Interviewer: The target is ribosomal RNA large subunit methyltransferase H from Jonquetella: MKLLVAAVGRPKEAFILQGVASYLERLRPFMAASLTLIPDGRLGKLDRLRRMEAEGAEILKLLGDRDQLIALDERGRTFTSEAFSKELFSQLDSSPGRLVLLIGGPWGISPQVKERASSLWSLSSLTFPHELALLVLAEQLYRAASIRAGTGYHHP

The starting nanobody, numbered sequentially rather than by an antibody scheme, is: QVQLVESGGGLAKPGGSLRLSCVATGTGITIKVMGWYRQAPGKDRELVAEIDREGKTKYADSVKGRFTISRDDAKNAVYLQMSDLKSEDTAVYYCNIFLRDENGRRLTFASYWGQGTRVTVSS

The two are predicted to dock like this:
């Protein structure tokens, strides 16, 4: 089982990267998981379409032909903790390549990346800053693995 | 590209000793955690020992007092000194590392597994 978390932009707050690394470190016994942070678009501050397209091009370069892409989007499918665990591992088991979970930039995900994605998922009906959403995703991945393994981290 | 080279496995008698070595290579890597897991036939892979960058160690209860993990950051190497070997220590031993890789403008956190080295303890 191979998982890639891809996110656009580098967190500004040190505790975000430290927390994300901590959860990914704890995930090691359960799956081959990695995180790649993609440079954001550096074209002019107000040129959001060109920035979005540049970010999309970088995302597509990370993907192999056999990778399954799921984008995180506020309009995506939502889950309980147990349902998320079941769906995550179903996707990991069925993917011929890696399962790739994407957190896009602040302006959203380019149409080309959305077309490549097989599904849209949502972490919550609440709105999070992108770097906090990354930390939440890392924690939820560890929680999902703990549910599958029955380790007792999760309390229903 | 990160590569792991494991060595030091083999055959030992009960009460004997072996030293496993694992060297990681790659440009721009910072190795946060290094460790050893093992898998006996028909069993799940289990943690044996791990060591972080600050030298903090964690051992499985079954190997405490018998095995010692150490790391050499200059060589990006981790070692497992196995003493007082028992037949239940027979397994394939896997090196595992967790690292930060900064290459150009990309930042990656990832784990890597060695291909395994067999340790056999025969009575």
């Amino acid at each position: 089982m191979k998982l890639l978390v891809a996110a656009v932009g580098r967190p500004k707050e040190a505790f975000i990267l430290q927390g994300v690394a901590s959860y990914l470190e704890r995930l090691r016994p359960f799956m081959a998981a990695s995180l790649t942070l993609i440079p954001d678009g550096r074209l002019g501050k107000l040129d959001r379409l060109r920035r979005m397209e540049a970010e999309g091009a970088e995302i597509l370069k990370l993907l192999g032909d056999r990778d399954q892409l799921i984008a995180l989007d506020e309009r995506g499918r939502t889950f309980t903790s147990e349902a998320f665990s079941k769906e995550l591992f179903s996707q990991l088991d069925s993917s011929p390549g890696r399962l790739v979970l994407l957190i896009g930039g602040p302006w959203g995900i380019s149409p080309q990346v959305k077309e490549r994605a097989s599904s849209l998922w949502s972490l919550s009906s609440l709105t999070f800053p992108h770097e906090l959403a990354l930390l939440v995703l890392a924690e939820q991945l560890y929680r999902a693995a703990s549910i599958r393994a029955g380790t007792g981290y999760h309390h229903p | 590209q990160v590569q792991l080279v494991e060595s030091g496995g083999g055959l030992a008698k009960p009460g004997g000793s072996l030293r496993l070595s694992c060297v990681a290579t790659g440009t721009g890597i910072t190795i946060k955690v290094m460790g050893w897991y093992r898998q006996a036939p028909g069993k799940d892979r289990e943690l044996v020992a791990e060591i972080d960058r600050e030298g903090k160690t964690k051992y499985a209860d079954s190997v405490k007092g018998r095995f010692t993990i150490s790391r050499d950051d200059a060589k990006n190497a981790v070692y497992l000194q196995m003493s007082d070997l028992k037949s239940e220590d027979t397994a394939v031993y896997y090196c595992n590392i967790f690292l930060r890789d900064e290459n150009g403008r990309r930042l990656t956190f990832a784990s890597y597994w060695g291909q395994g080295t067999r340790v056999t303890v025969s009575s």

Designer: All structures and binding outcomes here are computed, not measured.

Interviewer: What happens to binding when the nanobody takes p.Val33Met, p.Arg100Asn and p.Leu107Ala?

Designer: It is predicted to fall sharply. In the starting design, our reference, Val33 in CDR1 rests against target Glu25 and Arg28. In CDR3, Arg100 sits near the like-charged target Arg10, and Leu107 contacts target Arg10, Leu17 and Leu37. Alanine may leave a hollow there, but the variant has no reliable placement to confirm that.

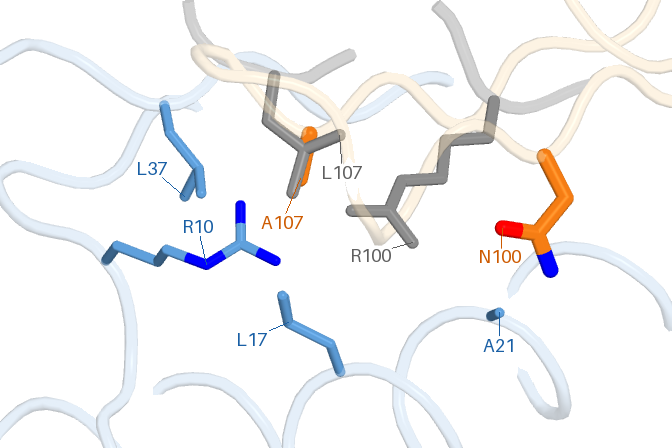
Mutations p.Leu107Ala and p.Arg100Asn, with old side chains gray, new ones orange, and target Arg10, Leu17 and Leu37 blue. In every panel, a dashed line is a polar contact in that particular model; some don't hold up in repeat predictions, and the text doesn't count them.

Interviewer: Does p.Ala110Gly undermine what the reference already does well?

Designer: Yes, severely, in the prediction. Ala110 lies against target Ser34, and with glycine no convincing complex forms. Losing the methyl group probably removes packing and loosens the backbone.

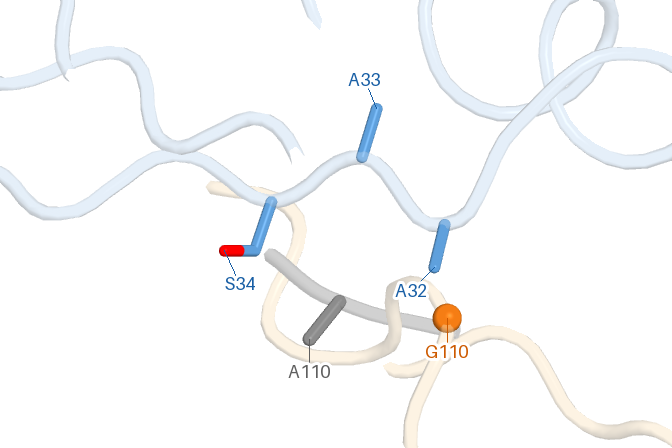
The p.Ala110Gly variant laid onto the earlier pose, beside target Ala33 and Ser34.

Interviewer: Do p.Lys32Tyr and p.Phe98Val sacrifice binding strength?

Designer: Yes, much predicted strength is lost. Lys32 only grazes target Ala21 and Glu25, whereas Phe98 covers those two plus Leu24 and Arg28 on the same helix. Valine may be too small to replace the ring, though the pose is uncertain and both mutations could contribute.

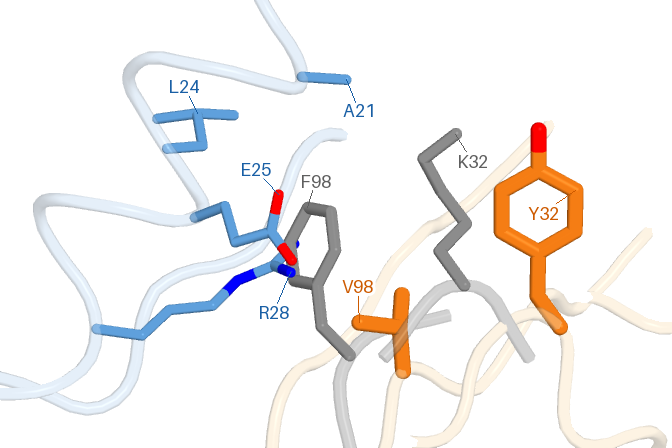
Mutations p.Phe98Val and p.Lys32Tyr with target Ala21, Leu24, Glu25 and Arg28.

Interviewer: Should I expect p.Glu50Met, p.Asn96Ile and p.Phe109Val to leave binding intact, or change it?

Designer: Expect a large change for the worse, with no dependable pose. The reference holds target Arg28 through a salt bridge from Glu50 and a hydrogen bond from Asn96, which hydrophobic replacements cannot reproduce. Valine also offers less surface than Phe109 to target Leu17, Ala21 and Leu35.

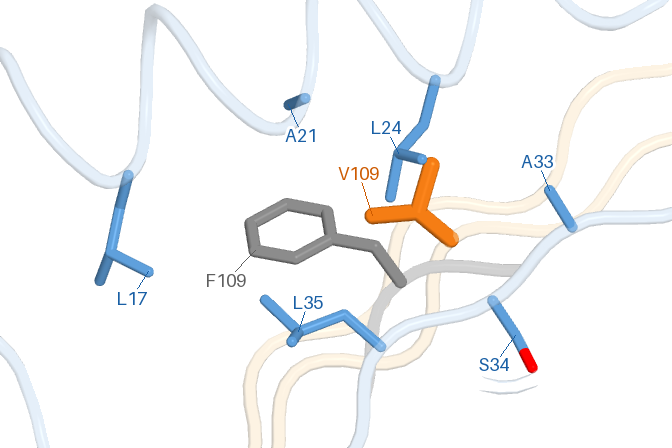
Mutation p.Phe109Val among target Leu17, Ala21, Leu24 and Leu35.

Interviewer: Classify p.Lys32Arg with p.Glu102Ala and p.Leu107Ile as affinity-enhancing, affinity-reducing or neutral.

Designer: Strongly affinity-reducing, as modelled. Alanine cannot keep Glu102's salt bridge to target Arg10, isoleucine reshapes a side chain touching that same arginine, and position 32 stays positive. The variant cannot be placed with confidence, so the cause is unresolved.

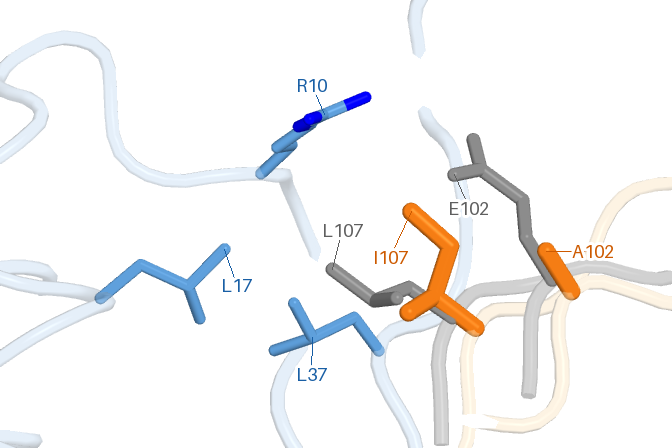
Mutations p.Leu107Ile and p.Glu102Ala near target Arg10, Leu17 and Leu37.

Interviewer: What happens to binding with p.Phe98Tyr and p.Arg105Leu?

Designer: It is predicted to go down. Tyr98 only brushes the helix that phenylalanine covers, perhaps because its hydroxyl fits poorly. Leu105 keeps Arg105's contact with target Pro39 but loses both packing and charge repulsion at target Arg42. Elsewhere, binder Trp113 reaches target Arg28, while binder Leu107 loses target Arg10.

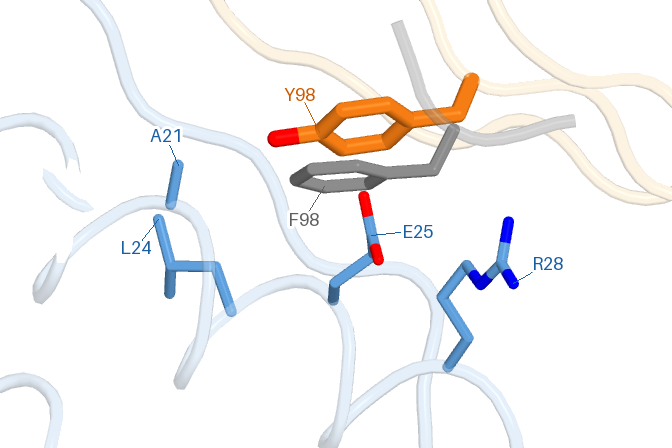
Mutation p.Phe98Tyr facing target Ala21, Leu24, Glu25 and Arg28.

Interviewer: Do p.Arg100His, p.Arg105Tyr and p.Thr108Leu undermine the reference?

Designer: Yes, the prediction is far worse. Replacing the arginines should ease repulsion from target Arg10 and Arg42, but leucine lacks the hydroxyl of Thr108, which hydrogen-bonds to target Thr36. Without a trustworthy pose, these effects cannot be weighed.

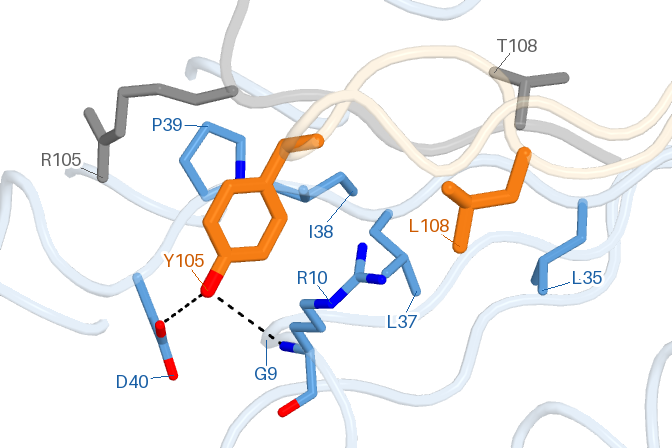
Mutations p.Arg105Tyr and p.Thr108Leu alongside target Arg10, Leu35, Leu37 and Pro39.

Interviewer: Does p.Glu102Arg sacrifice binding strength?

Designer: Yes, predicted strength drops. The salt bridge to target Arg10 becomes a pairing of two positive charges. Binder Arg100 no longer sits close to that arginine, but this apparently does not compensate. As a lone mutation, it argues for negative charge at 102.

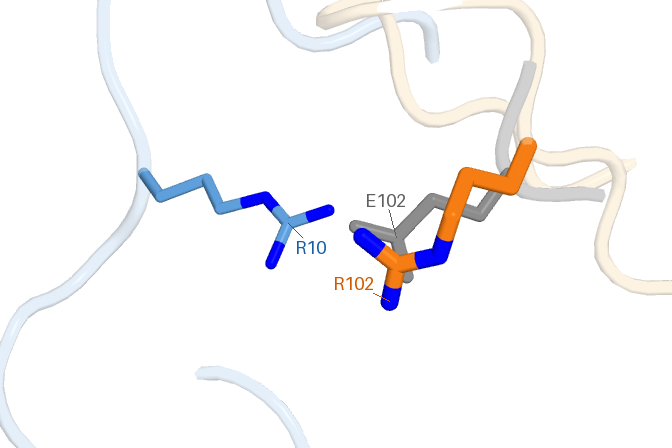
Mutation p.Glu102Arg opposite target Arg10.

Interviewer: Should I expect p.Arg105Lys to leave binding intact, or change it?

Designer: Expect it to stay about the same. Lysine still touches target Pro39 while losing both packing and repulsion at target Arg42, effects that may cancel. The starting design remains the reference.

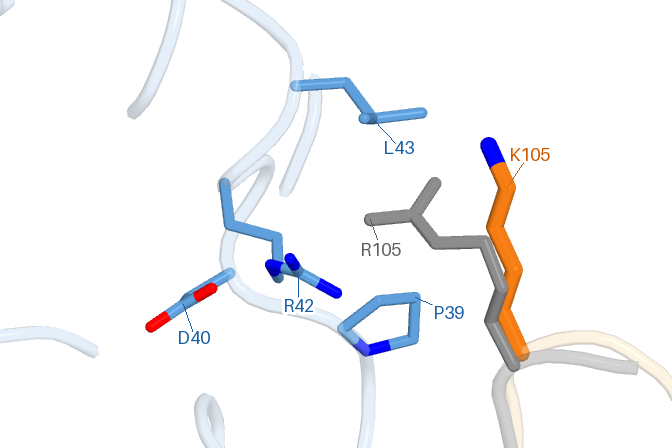
Mutation p.Arg105Lys near target Pro39 and Arg42.

Interviewer: How would you classify p.Lys32Leu for affinity?

Designer: Affinity-enhancing in the prediction, and it becomes the reference. Lysine skims target Ala21 and Glu25, and leucine makes no consistent target contact, so the contacts do not explain the gain.

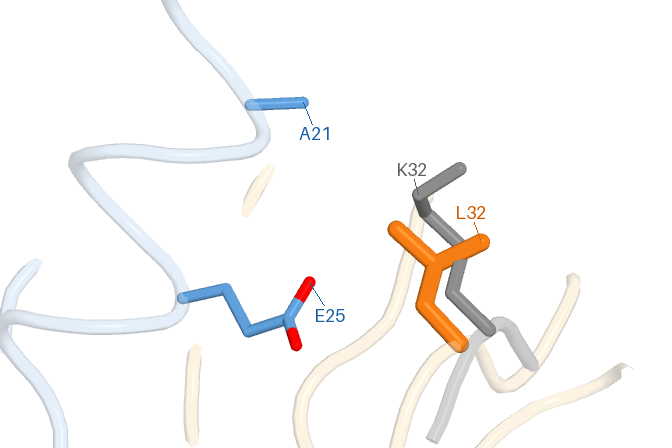
Mutation p.Lys32Leu with target Ala21 and Glu25.

Interviewer: What happens to binding on adding p.Arg105Gly and p.Leu107Ile?

Designer: It is predicted to go up, and both carry forward. Gly105 trades packing against target Pro39 for light contact there and at Leu37. Ile107 loses target Leu17 but retains Arg10 and Leu37, including the backbone hydrogen bond to the latter. Binder Phe109 gains target Leu24, while contacts with target Ala21, Thr36 and Ser34 are lost elsewhere. Glycine may let the loop resettle. Ile107 also appears in an earlier losing step, so its companions seem to matter.

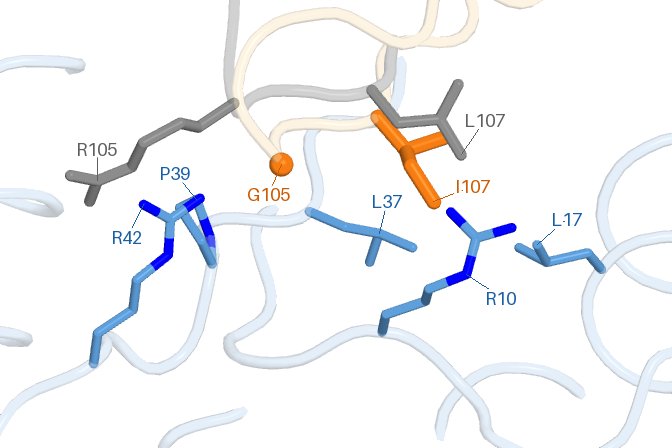
Mutations p.Leu107Ile and p.Arg105Gly with target Arg10, Leu17, Leu37 and Pro39.

Interviewer: Do p.Glu102Asp, p.Arg106Lys and p.Phe109Trp undermine this reference?

Designer: Yes, modelled binding weakens. Asp102 loses the salt bridge to target Arg10, and Lys106 loses the one to target Glu58. Both keep their charge but are shorter, suggesting that reach matters. Trp109 adds target Leu37 to phenylalanine's contacts, and some contacts elsewhere return, but binder Glu50 now approaches the like-charged target Glu25.

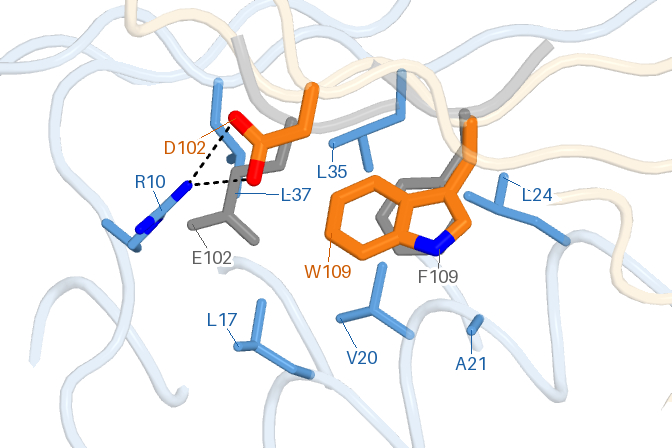
Mutations p.Phe109Trp and p.Glu102Asp with target Arg10, Leu24, Leu35 and Leu37.

Interviewer: Do p.Arg100Met, p.Phe109Leu and p.Ser111Asp sacrifice binding strength?

Designer: No, predicted strength improves, and all three join the reference. Where Ser111 hardly reaches target Arg28, aspartate forms a salt bridge. Met100 puts an uncharged chain lightly against target Leu17, which arginine also brushes, and Ala21. Leu109 gives up target Leu17 but keeps Ala21, Leu24 and Leu35, backbone hydrogen bond included. The new bridge is a plausible cause, though this step does not isolate it.

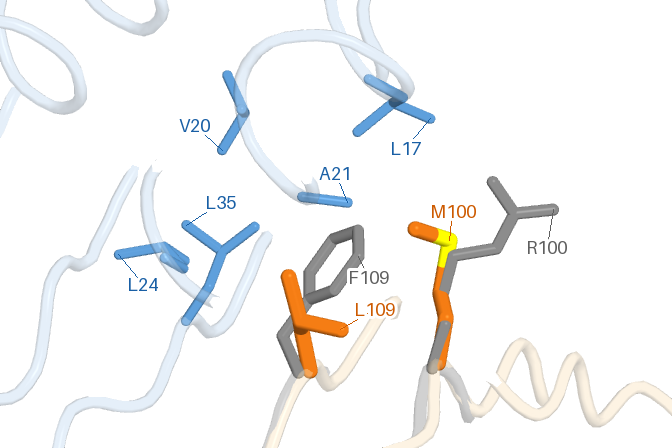
Mutations p.Phe109Leu and p.Arg100Met among target Leu17, Ala21, Leu24 and Leu35.

Interviewer: Should I expect p.Phe98Ile to leave binding intact, or change it?

Designer: Expect it to become much worse. Isoleucine keeps target Glu25 and Arg28 but misses Leu24. Binder Leu109 also loses target Leu24, binder Val33 loses target Arg28, and binder Glu50 nears target Glu25. The flat ring seems to support its neighbours' fit in a way this branched chain cannot.

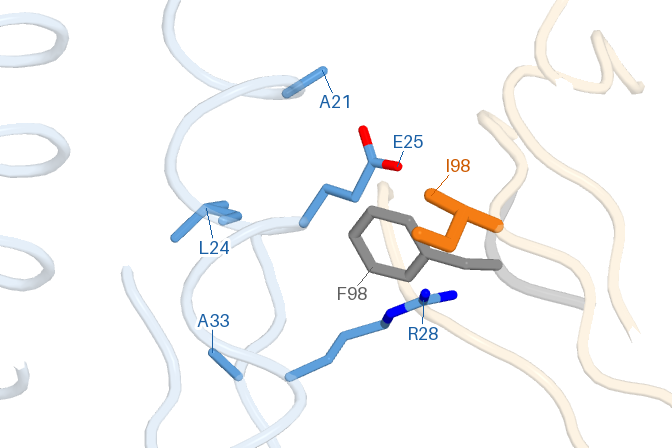
Mutation p.Phe98Ile beside target Leu24, Glu25 and Arg28.

Interviewer: Classify p.Phe98Gly with p.Ala110Leu: enhancing, reducing or neutral?

Designer: Greatly reducing for predicted affinity, with no credible pose. Glycine removes the ring covering target Leu24, Glu25 and Arg28, while leucine adds bulk where alanine just meets target Ser34. Either could contribute.

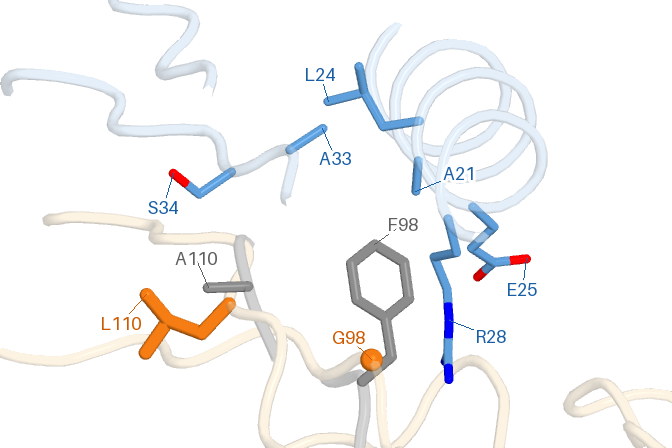
Mutations p.Phe98Gly and p.Ala110Leu with target Leu24, Glu25, Arg28 and Ser34.

Interviewer: What happens to binding with p.Ile29Phe, p.Leu32Tyr and p.Val33Thr?

Designer: It is predicted to drop steeply, and the nanobody sits differently. Position 29 gains a faint contact with target Glu25, and Tyr32 presses on target Ala21, which leucine only grazes in this reference. Thr33 loses valine's packing against target Glu25 and Arg28. A polar hydroxyl may suit that spot poorly, or the new rings may favor the shifted pose.

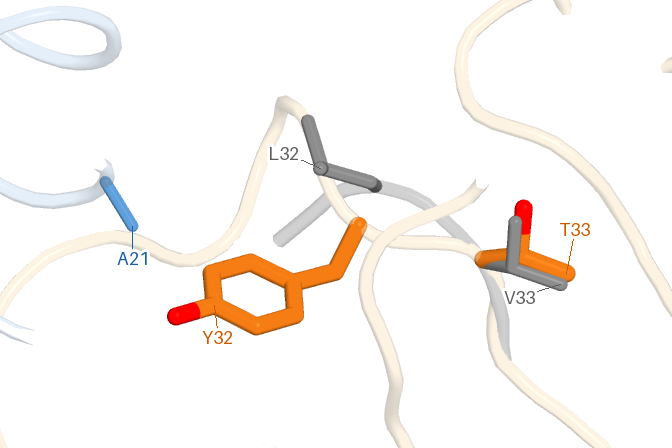
Mutations p.Val33Thr and p.Leu32Tyr near target Ala21, with the old binder laid onto the new pose.

Interviewer: Do p.Thr30Arg and p.Asp101Leu undermine the reference?

Designer: No, they are predicted to build on it, and both are kept. Neither position steadily touches the target before or after. Binder Thr108 gains packing against target Thr36, which could reflect a change in loop shape, but the contacts explain little.

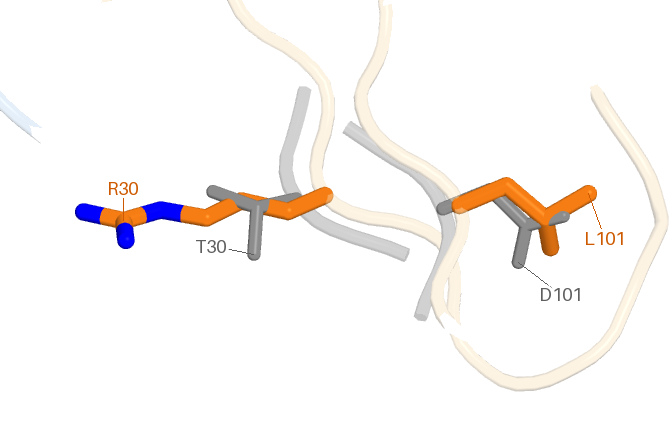
Mutations p.Thr30Arg and p.Asp101Leu, with no target residue close enough to draw.

Interviewer: Do p.Phe98Asn and p.Leu109Val sacrifice binding strength?

Designer: Yes, a great deal of predicted strength. Asn98 keeps target Arg28 but loses Leu24 and Glu25. Val109 retains its packing and backbone bond with target Leu35 but loses Ala21 and Leu24, and binder Thr108 loses target Thr36. Both smaller side chains withdraw from the helix, suggesting that backbone pairing alone is insufficient.

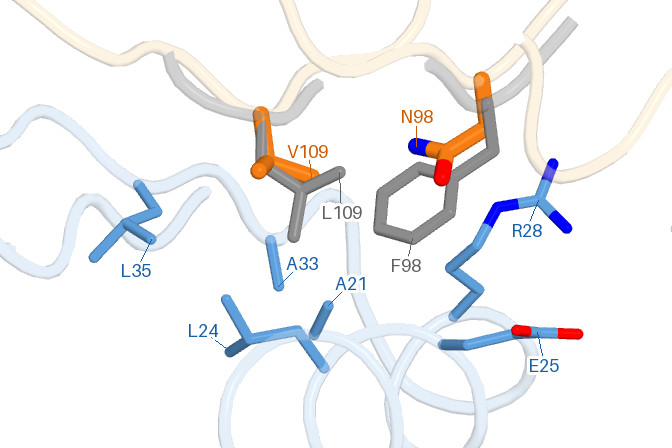
Mutations p.Leu109Val and p.Phe98Asn with target Ala21, Leu24, Arg28 and Leu35.

Interviewer: Which design is best overall?

Designer: The one carrying p.Thr30Arg, p.Lys32Leu, p.Arg100Met, p.Asp101Leu, p.Arg105Gly, p.Leu107Ile, p.Phe109Leu and p.Ser111Asp. It is predicted to bind far better than the start, with a confidently modelled interface: QVQLVESGGGLAKPGGSLRLSCVATGTGIRILVMGWYRQAPGKDRELVAEIDREGKTKYADSVKGRFTISRDDAKNAVYLQMSDLKSEDTAVYYCNIFLMLENGGRITLADYWGQGTRVTVSS

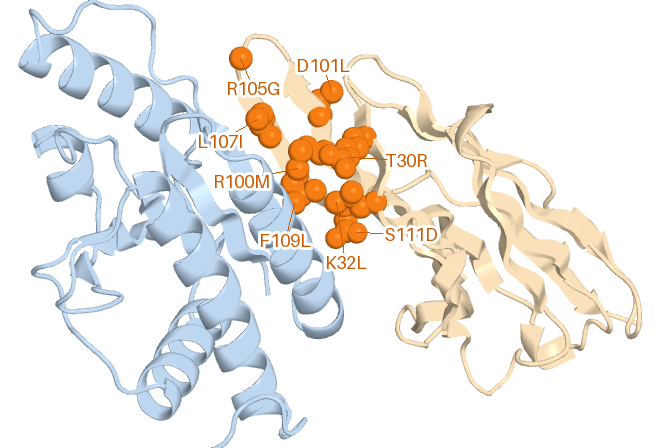
The final complex, with the target pale blue, the binder pale orange and side chains that differ from the start as orange spheres.

Interviewer: What does this target want from a binder?

Designer: The predictions favor a CDR3 that pairs with a target strand while covering the adjacent helix. Binder positions 107 and 109 make backbone hydrogen bonds to target Leu37 and Leu35 and suit substantial hydrophobic side chains, here isoleucine and leucine. Binder Phe98 and Val33 cover the helix. Every variant replacing Phe98 fares worse, although only isoleucine is tested alone.

They also favor complementary charges with enough reach: binder Glu50 and Asp111, helped by Asn96, around target Arg28, binder Glu102 against target Arg10, and binder Arg106 against target Glu58. Binder positions 30, 32, 100, 101 and 105 leave some room for change.

The predictions discourage reversing the charge at 102 or putting glycine at 110. On the less direct evidence of combined mutations, they also discourage shortening the salt-bridging side chains, or shrinking 107 to alanine or 109 to valine.